# Editing a minibinder against an anti-sigma factor antagonist

The binder covered a largely helical face of an anti-sigma factor antagonist from Actinomycetes, where exposed hydrophobic side chains lay among several arginines. It was an 84-residue minibinder that met this surface with three strands and a helix.

Target sequence: MTLDTRTTVRARTATITLTGDVDAASASVLDEAIAAAAVSSPRRLVLDLNAVDYLSSAGLRCLVFAHQRLGRGVEIVLAGAHPDVAETVRLAGFDRVATIEDQVGG

Starting binder: GPYSVMLFWRGEKGEQLGVFVTENEEALKNEELLKKEILKFLKENGLDDVEVDDIEVFDIEPISEEDAERGKKDLKKLIKKLKQ

Modelled complex:
């Protein structure tokens, strides 16, 4: 059960690249990465999900907290989500507060 | 018009994010009434292990009639997927 994160900041965009699974055991890793990225006061937060096989409800809660913390002035982008992950995000309704893109860099 | 209500609820399979659609503007001003309306919907769709205190509402926005119809279908689909 592992999740690796890597954050880059360019202009007002913070991009967090995730590798592994986002579940109850790893959700704190994601939460910490989002908090660290928020320090740069981004206008756009991109989560690169190309290497994420699984995103649980615990992961979605982290994203909801990110939305609440960052405010409506910060665009959250979920990029590169595998079809099953994207479907979960859409059925849960999170696409109402975040943009789902096929690839990073949209 | 209709509103989307984003929420978490706690059930047998843990915590779940979802979007509830309502046109009841009185419920939008009264969190307890809103949670009771949500709870009624969840129970009608087979989630019997949820109580009012298991529901957390965190975002409410007006939506179009088209989005409202899709949201109603999506929540029912999500609940069916959870029961599998």
């Amino acid at each position: 059960m592992t999740l690796d994160t890597r954050t880059t900041v360019r202009a007002r965009t913070a991009t967090i690249t995730l590798t592994g699974d986002v579940d109850a055991a790893s959700a704190s890793v994601l939460d910490e990465a989002i908090a660290a990225a928020a320090v740069s006061s981004p206008r756009r937060l991109v989560l690169d999900l190309n290497a994420v096989d699984y995103l649980s409800s615990a992961g979605l809660r982290c994203l909801v907290f990110a939305h609440q913390r960052l405010g409506r002035g910060v665009e959250i982008v979920l990029a590169g989500a595998h079809p099953d992950v994207a479907e979960t995000v859409r059925l849960a309704g999170f696409d109402r507060v975040a943009t789902i893109e096929d690839q990073v860099g949209g | 018009g209709p509103y989307s209500v984003m929420l978490f609820w706690r059930g047998e399979k843990g915590e779940q994010l979802g979007v509830f659609v309502t046109e009841n503007e009185e419920a939008l001003k009264n969190e307890e009434l809103l949670k009771k309306e949500i709870l009624k919907f969840l129970k009608e769709n087979g989630l019997d292990d949820v109580e009012v205190d298991d529901i957390e509402v965190f975002d409410i926005e007006p939506i179009s009639e088209e989005d409202a119809e899709r949201g109603k279908k999506d929540l029912k689909k999500l609940i069916k997927k959870l029961k599998q």

Nothing here was measured: the structures were predicted, and each outcome reflects how the prediction rated the interface. Every mutant was built on, and compared with, the best design up to that point, called the working design.

## L17I

L17I ranked worse. Binder Leu17, on the second strand, had nestled against target Leu60, Ala92 and Phe94, and with isoleucine the complex could not be placed reliably. Both side chains are hydrophobic and equal in size, so this patch probably preferred leucine's shape.

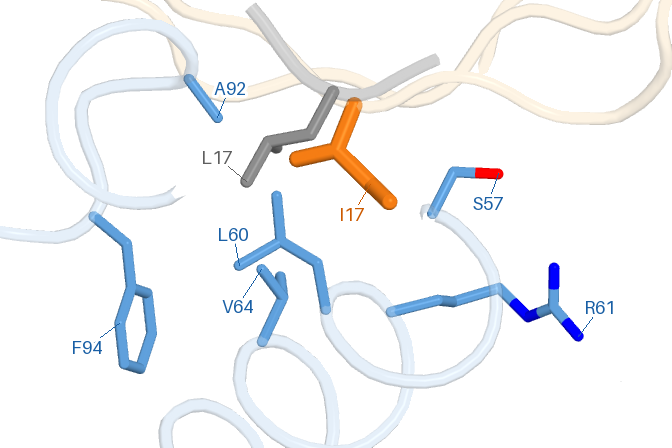
L17I near target Leu60, Ala92 and Phe94, with the old side chain gray, the new one orange and target residues blue. Each close-up shows one of several predicted models, with close polar atoms joined by dashes; the text goes by what most predictions agree on, which may be fewer bonds.

## E15Q

Computed binding went down sharply with E15Q. Binder Glu15, also on the second strand, had formed a salt bridge with target Arg61 and a backbone hydrogen bond to Ser57. Glutamine gave no dependable pose. It keeps the length but lacks the charge, which suggested that the salt bridge mattered.

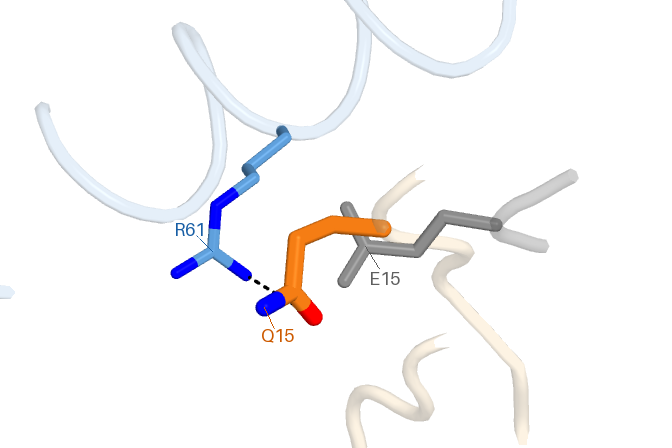
E15Q beside target Arg61.

## F58M

F58M outperformed the starting design in silico and became the working design. On the binder's third strand, Phe58 had rested on target Val64, whereas methionine lay against Phe65. Binder Phe8 also gained contact with target Ser57, and binder Leu78 with Ala92. A flexible hydrophobic chain may have let the surfaces settle together better than a rigid ring did.

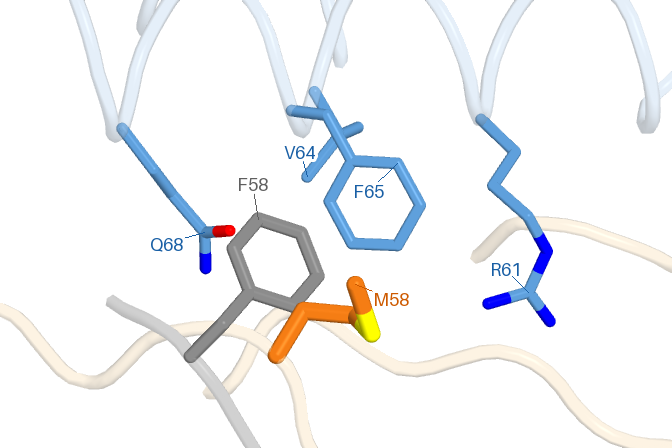
F58M with target Val64, Phe65 and Gln68.

## L17F, E56I and M58E

Together, L17F, E56I and M58E ranked far worse, and no convincing complex emerged. The edits enlarged the leucine at the hydrophobic patch, removed binder Glu56's salt bridge to target Arg61, and put a charge where methionine had touched target Phe65. Any of these could have been responsible.

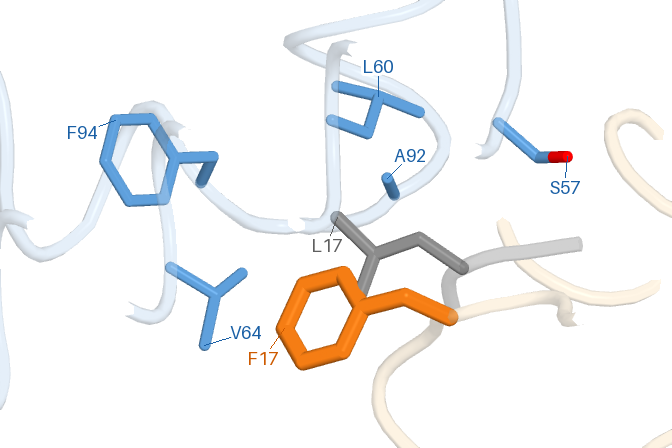
L17F among target Leu60, Ala92 and Phe94.

## L17P, M58E and E61F

The predicted effect of L17P, M58E and E61F was strongly negative, leaving the pose uncertain. Binder Leu17 had made a backbone hydrogen bond to target Ser57, and proline, lacking an amide hydrogen, suits strands poorly. The mutant also replaced hydrophobic Met58 and gave up the acid that paired binder Glu61 with target Arg72, so no single cause stood out.

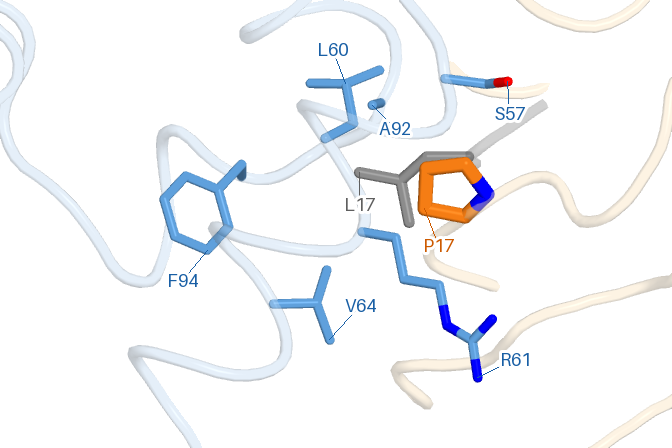
L17P near target Ser57, Leu60 and Phe94.

## I63M

With I63M the modelled interface improved, and the edit was kept. Ile63, in a binder loop, had made no consistent contact, but methionine lay against target Arg96. Its longer reach probably let it use the nonpolar stem of the arginine.

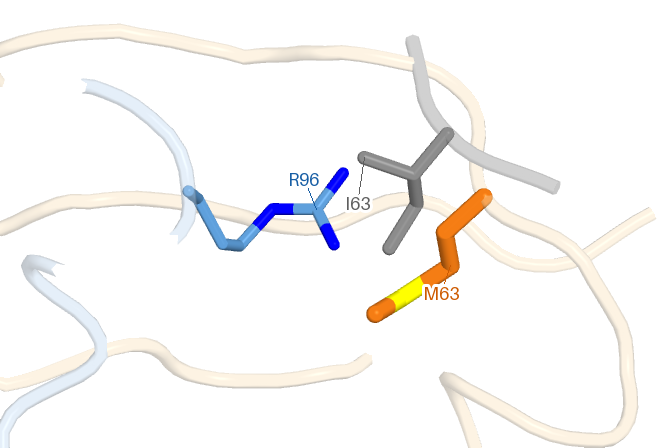
I63M beside target Arg96.

## G18V, E61S and L78N

Combining G18V, E61S and L78N sent computed binding far down, with no trustworthy pose. Valine added bulk where binder Gly18 had grazed target Ala92, and serine removed the acid facing Arg72. Asparagine put a polar group where Leu78, on the binder's third helix, had covered target Leu91 and Ala92. Their effects could not be separated.

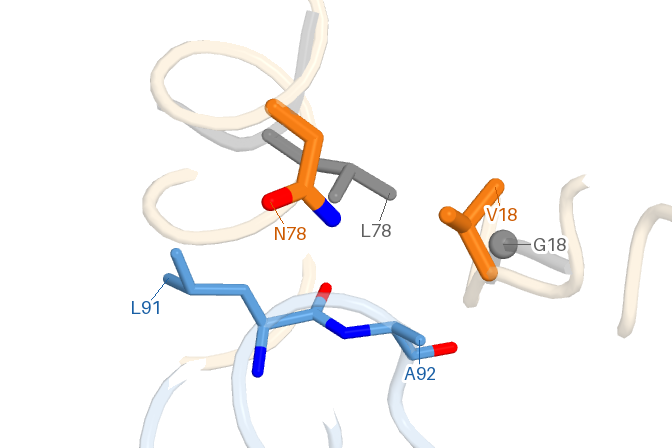
L78N and G18V near target Leu91 and Ala92, with the mutant laid onto the earlier design's pose.

## E15D

E15D underperformed in silico. Aspartate kept the salt bridge to target Arg61, but the hydrogen bond to Ser57 disappeared, as did a backbone bond between binder Val19 and target Ala92. The shorter acid may have shifted the strand to reach its partner. Taken with E15Q, this suggested that both charge and length counted.

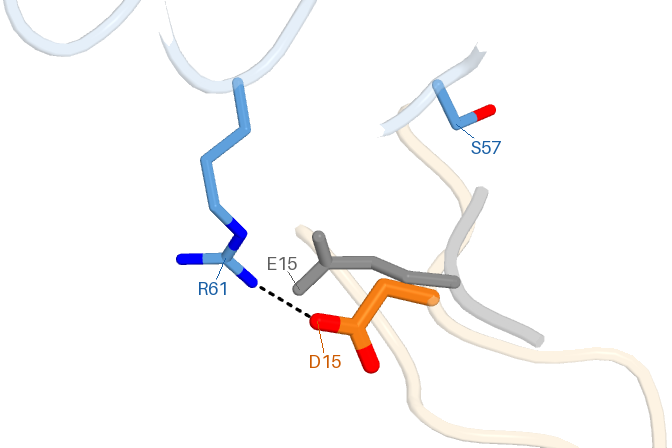
E15D with target Ser57 and Arg61.

## N45Q and D74N

The pair N45Q and D74N ranked better, and both were carried forward. Position 45, on the binder's second helix, had no lasting target contact before or after, while position 74, on the third, touched target Leu91 either way. A neutral amide may sit more comfortably against leucine than an acid does, but the contacts did not explain the gain or assign it to either edit.

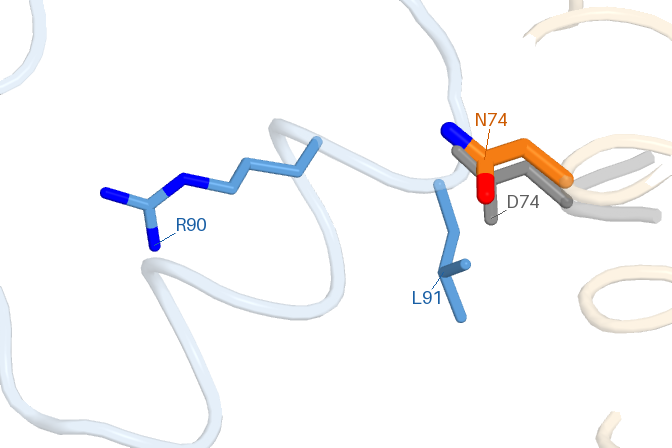
D74N near target Arg90 and Leu91.

## E61D, G71S and L75F

Computed binding went up with E61D, G71S and L75F, which all entered the working design. Binder Glu61 had by then only brushed target Arg96, whereas aspartate formed a salt bridge with Arg72. On the binder's third helix, Ser71 lightly touched target Arg96, Phe75 lost its predecessor's faint contact with Leu91, and Leu78 loosened from Leu91 too. The salt bridge was a plausible contributor, though it was not tested alone.

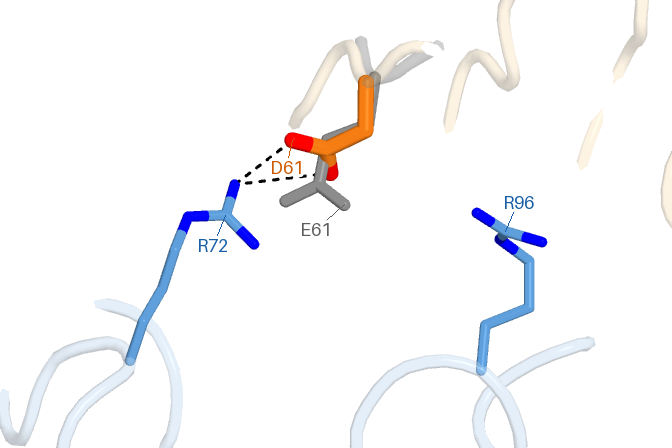
E61D with target Arg72 and Arg96.

## M63D

The modelled interface deteriorated badly with M63D, even though aspartate made a salt bridge to target Arg96 in place of methionine's packing. Binder Ser4 lost its packing on Arg96, binder Met6 came away from target Phe94 and Val97, and binder Arg70 ended up near the like-charged Arg96. One new ion pair apparently could not pay for that rearrangement.

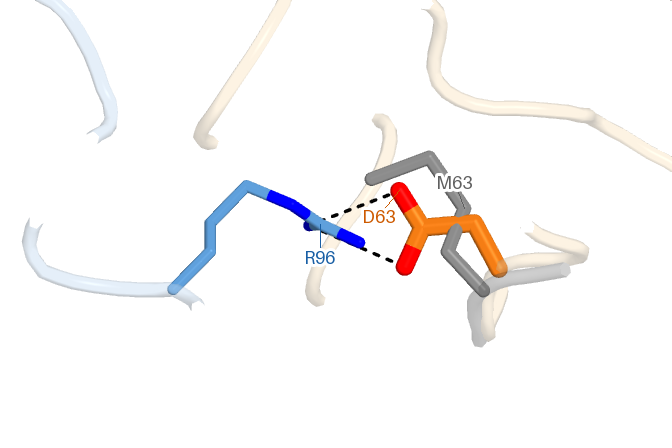
M63D beside target Arg96.

## L78K

L78K had a negative predicted effect. Binder Leu78 had only skimmed target Leu91, and lysine actually made fuller contact, so the contacts alone did not account for the result. Bringing a charge to a hydrophobic spot may have been the cost.

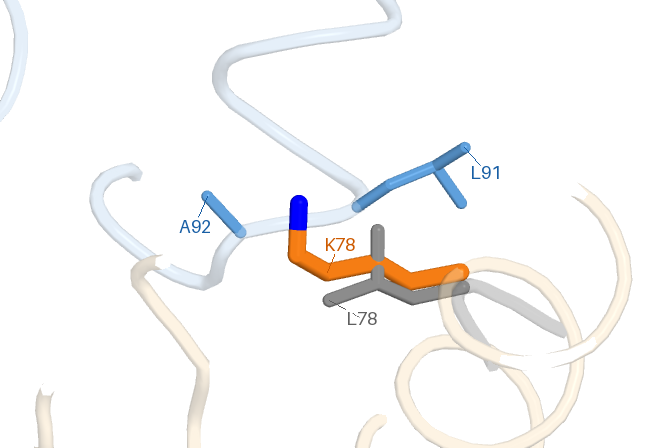
L78K near target Leu91 and Ala92.

## E15D, D61E and N74L

The mutant carrying E15D, D61E and N74L ranked far worse and could not be docked with confidence. It altered the binder acids facing target Arg61 and Arg72, along with the amide against Leu91. E15D had already been unfavorable alone, but the share of the other two edits remained unknown.

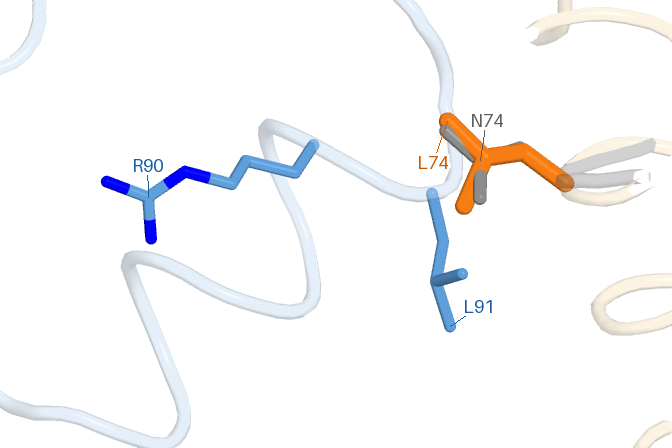
N74L near target Arg90 and Leu91, with the mutant laid onto the earlier design's pose.

## M58F and D61E

Two reversions, M58F and D61E, lowered computed binding steeply. Binder Met58 had been touching target Val64 and Phe65, with a backbone hydrogen bond to Gln68; phenylalanine kept only Val64. Binder Met6 also lost target Val64 and Val97. Since Glu61 retained the bridge to Arg72, the ring looked the likelier cause, in line with the earlier F58M result.

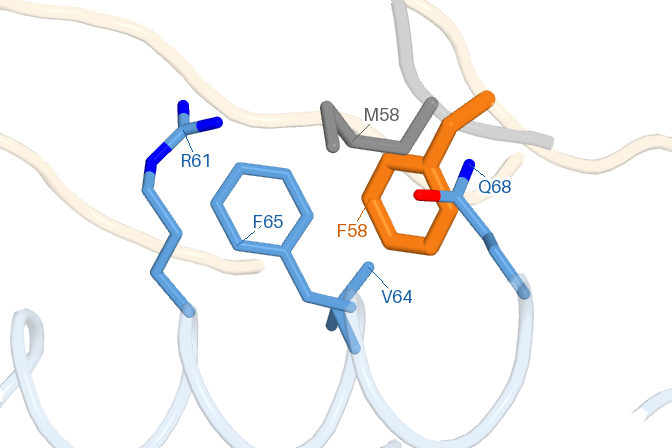
M58F with target Val64, Phe65 and Gln68.

## Q16N, V19N and D61E

Q16N, V19N and D61E together underperformed in silico. Binder position 16 stayed clear of the target. Val19 had sat against target Gly93 and Arg96, but asparagine only skirted them and Ala92, and Glu61 lost the bridge to Arg72. Binder Met6 left target Phe94, while Leu78 regained Leu91. Looser packing and the missing ion pair could both have contributed.

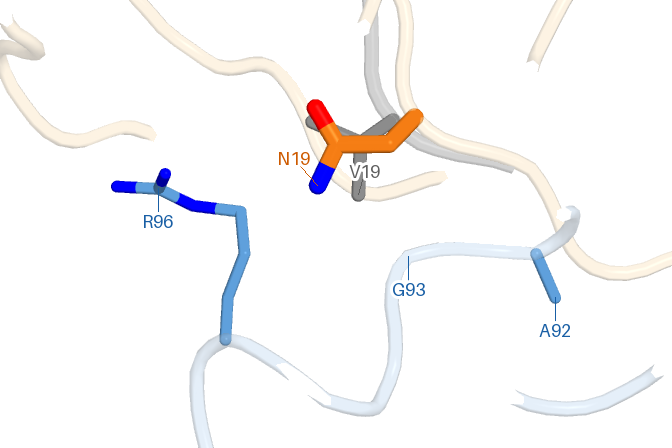
V19N near target Ala92, Gly93 and Arg96.

## S4Q, P62L and N74Y

For S4Q, P62L and N74Y, the predicted effect was heavily negative, and the binder's placement became unreliable. Ser4, on its first strand, had hydrogen-bonded to target Arg96, Pro62 had just reached the same arginine, and Asn74 had touched Leu91. All three replacements were larger, so crowding was a possible explanation.

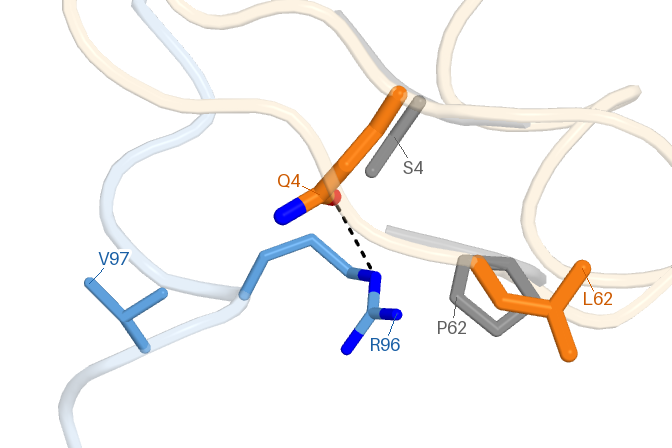
S4Q and P62L near target Arg96 and Val97.

## M58K

M58K ranked worse. Lysine preserved methionine's contact with target Val64 and the backbone bond to Gln68, but lost Phe65 and brought a positive charge close to Arg61. Binder Lys77 also lost its salt bridge to target Glu87. A flexible chain seemed insufficient here unless it was also nonpolar.

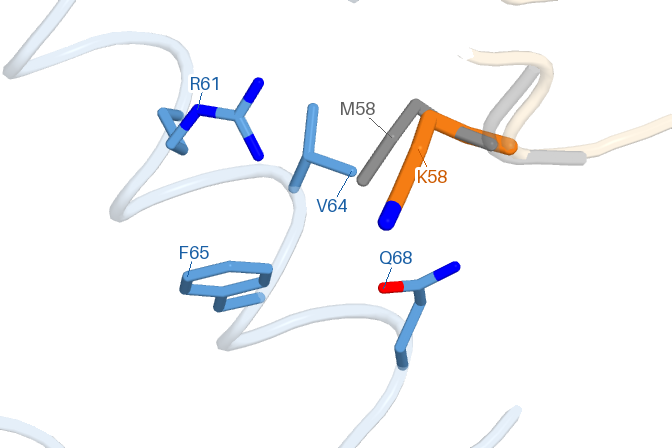
M58K with target Arg61, Val64, Phe65 and Gln68.

## E56K

Computed binding fell a long way with E56K. Binder Glu56, on the third strand, had paired with target Arg61, whereas lysine found no stable partner. The salt bridge between binder Asp67 and target Arg96 vanished as well. Like E15Q, this suggested that Arg61 needed both of its acidic partners.

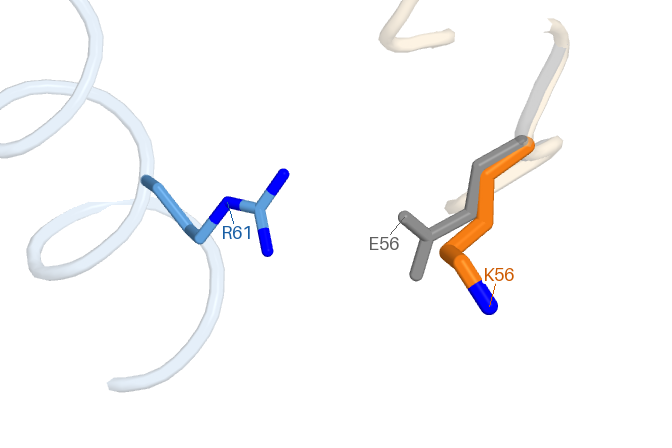
E56K beside target Arg61.

## F8Y, M58P and M63I

With F8Y, M58P and M63I, the modelled interface deteriorated severely and no clear pose remained. Tyrosine added a hydroxyl to the binder ring lying on target Arg61 and Val64. Proline interrupted the strand where it bonded to target Gln68, and isoleucine undid the earlier favorable edit beside Arg96. The blame could not be apportioned.

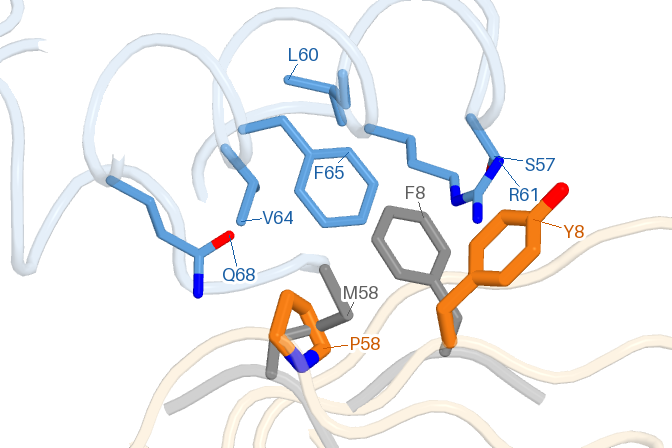
M58P and F8Y near target Arg61, Val64, Phe65 and Gln68.

## What this target wants from a binder

The best design carried N45Q, F58M, E61D, I63M, G71S, D74N and L75F. It ranked far better than the start, with a confidently predicted interface.

Final binder: GPYSVMLFWRGEKGEQLGVFVTENEEALKNEELLKKEILKFLKEQGLDDVEVDDIEVMDIDPMSEEDAERSKKNFKKLIKKLKQ

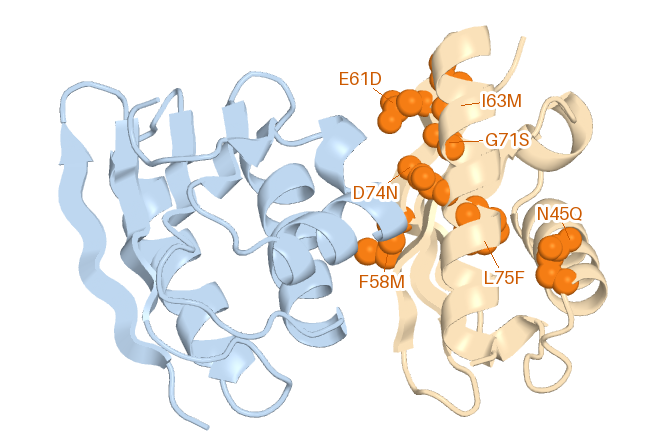
The final complex, with the target pale blue, the binder pale orange and side chains that differ from the start as orange spheres.

The predictions favored a hydrophobic center with well-matched shapes. Binder Leu17 fitted against target Leu60, Val64 and Ala92, and Met58 against Val64 and Phe65. Binder Met6, Phe8 and Val19 completed that surface, although none was tested alone.

Around it, the predictions favored acids facing arginines, above all binder Glu15 and Glu56 at target Arg61. Binder Asp59 and Asp61 also paired with target Arg72, and Asp67 with Arg96. At binder position 63, however, Arg96 was better served by methionine's packing than by another acid. On the binder's third helix, Asn74, Lys77 and Lys81 covered target Leu91, with both lysines reaching Glu87.

The changes to avoid, by these predictions, were neutralizing or shortening binder Glu15, reversing the charge of Glu56, putting isoleucine at 17, phenylalanine at 58, lysine at 58 or 78, or aspartate at 63. Proline at strand positions 17 and 58 also looked unpromising, though it appeared only alongside other edits.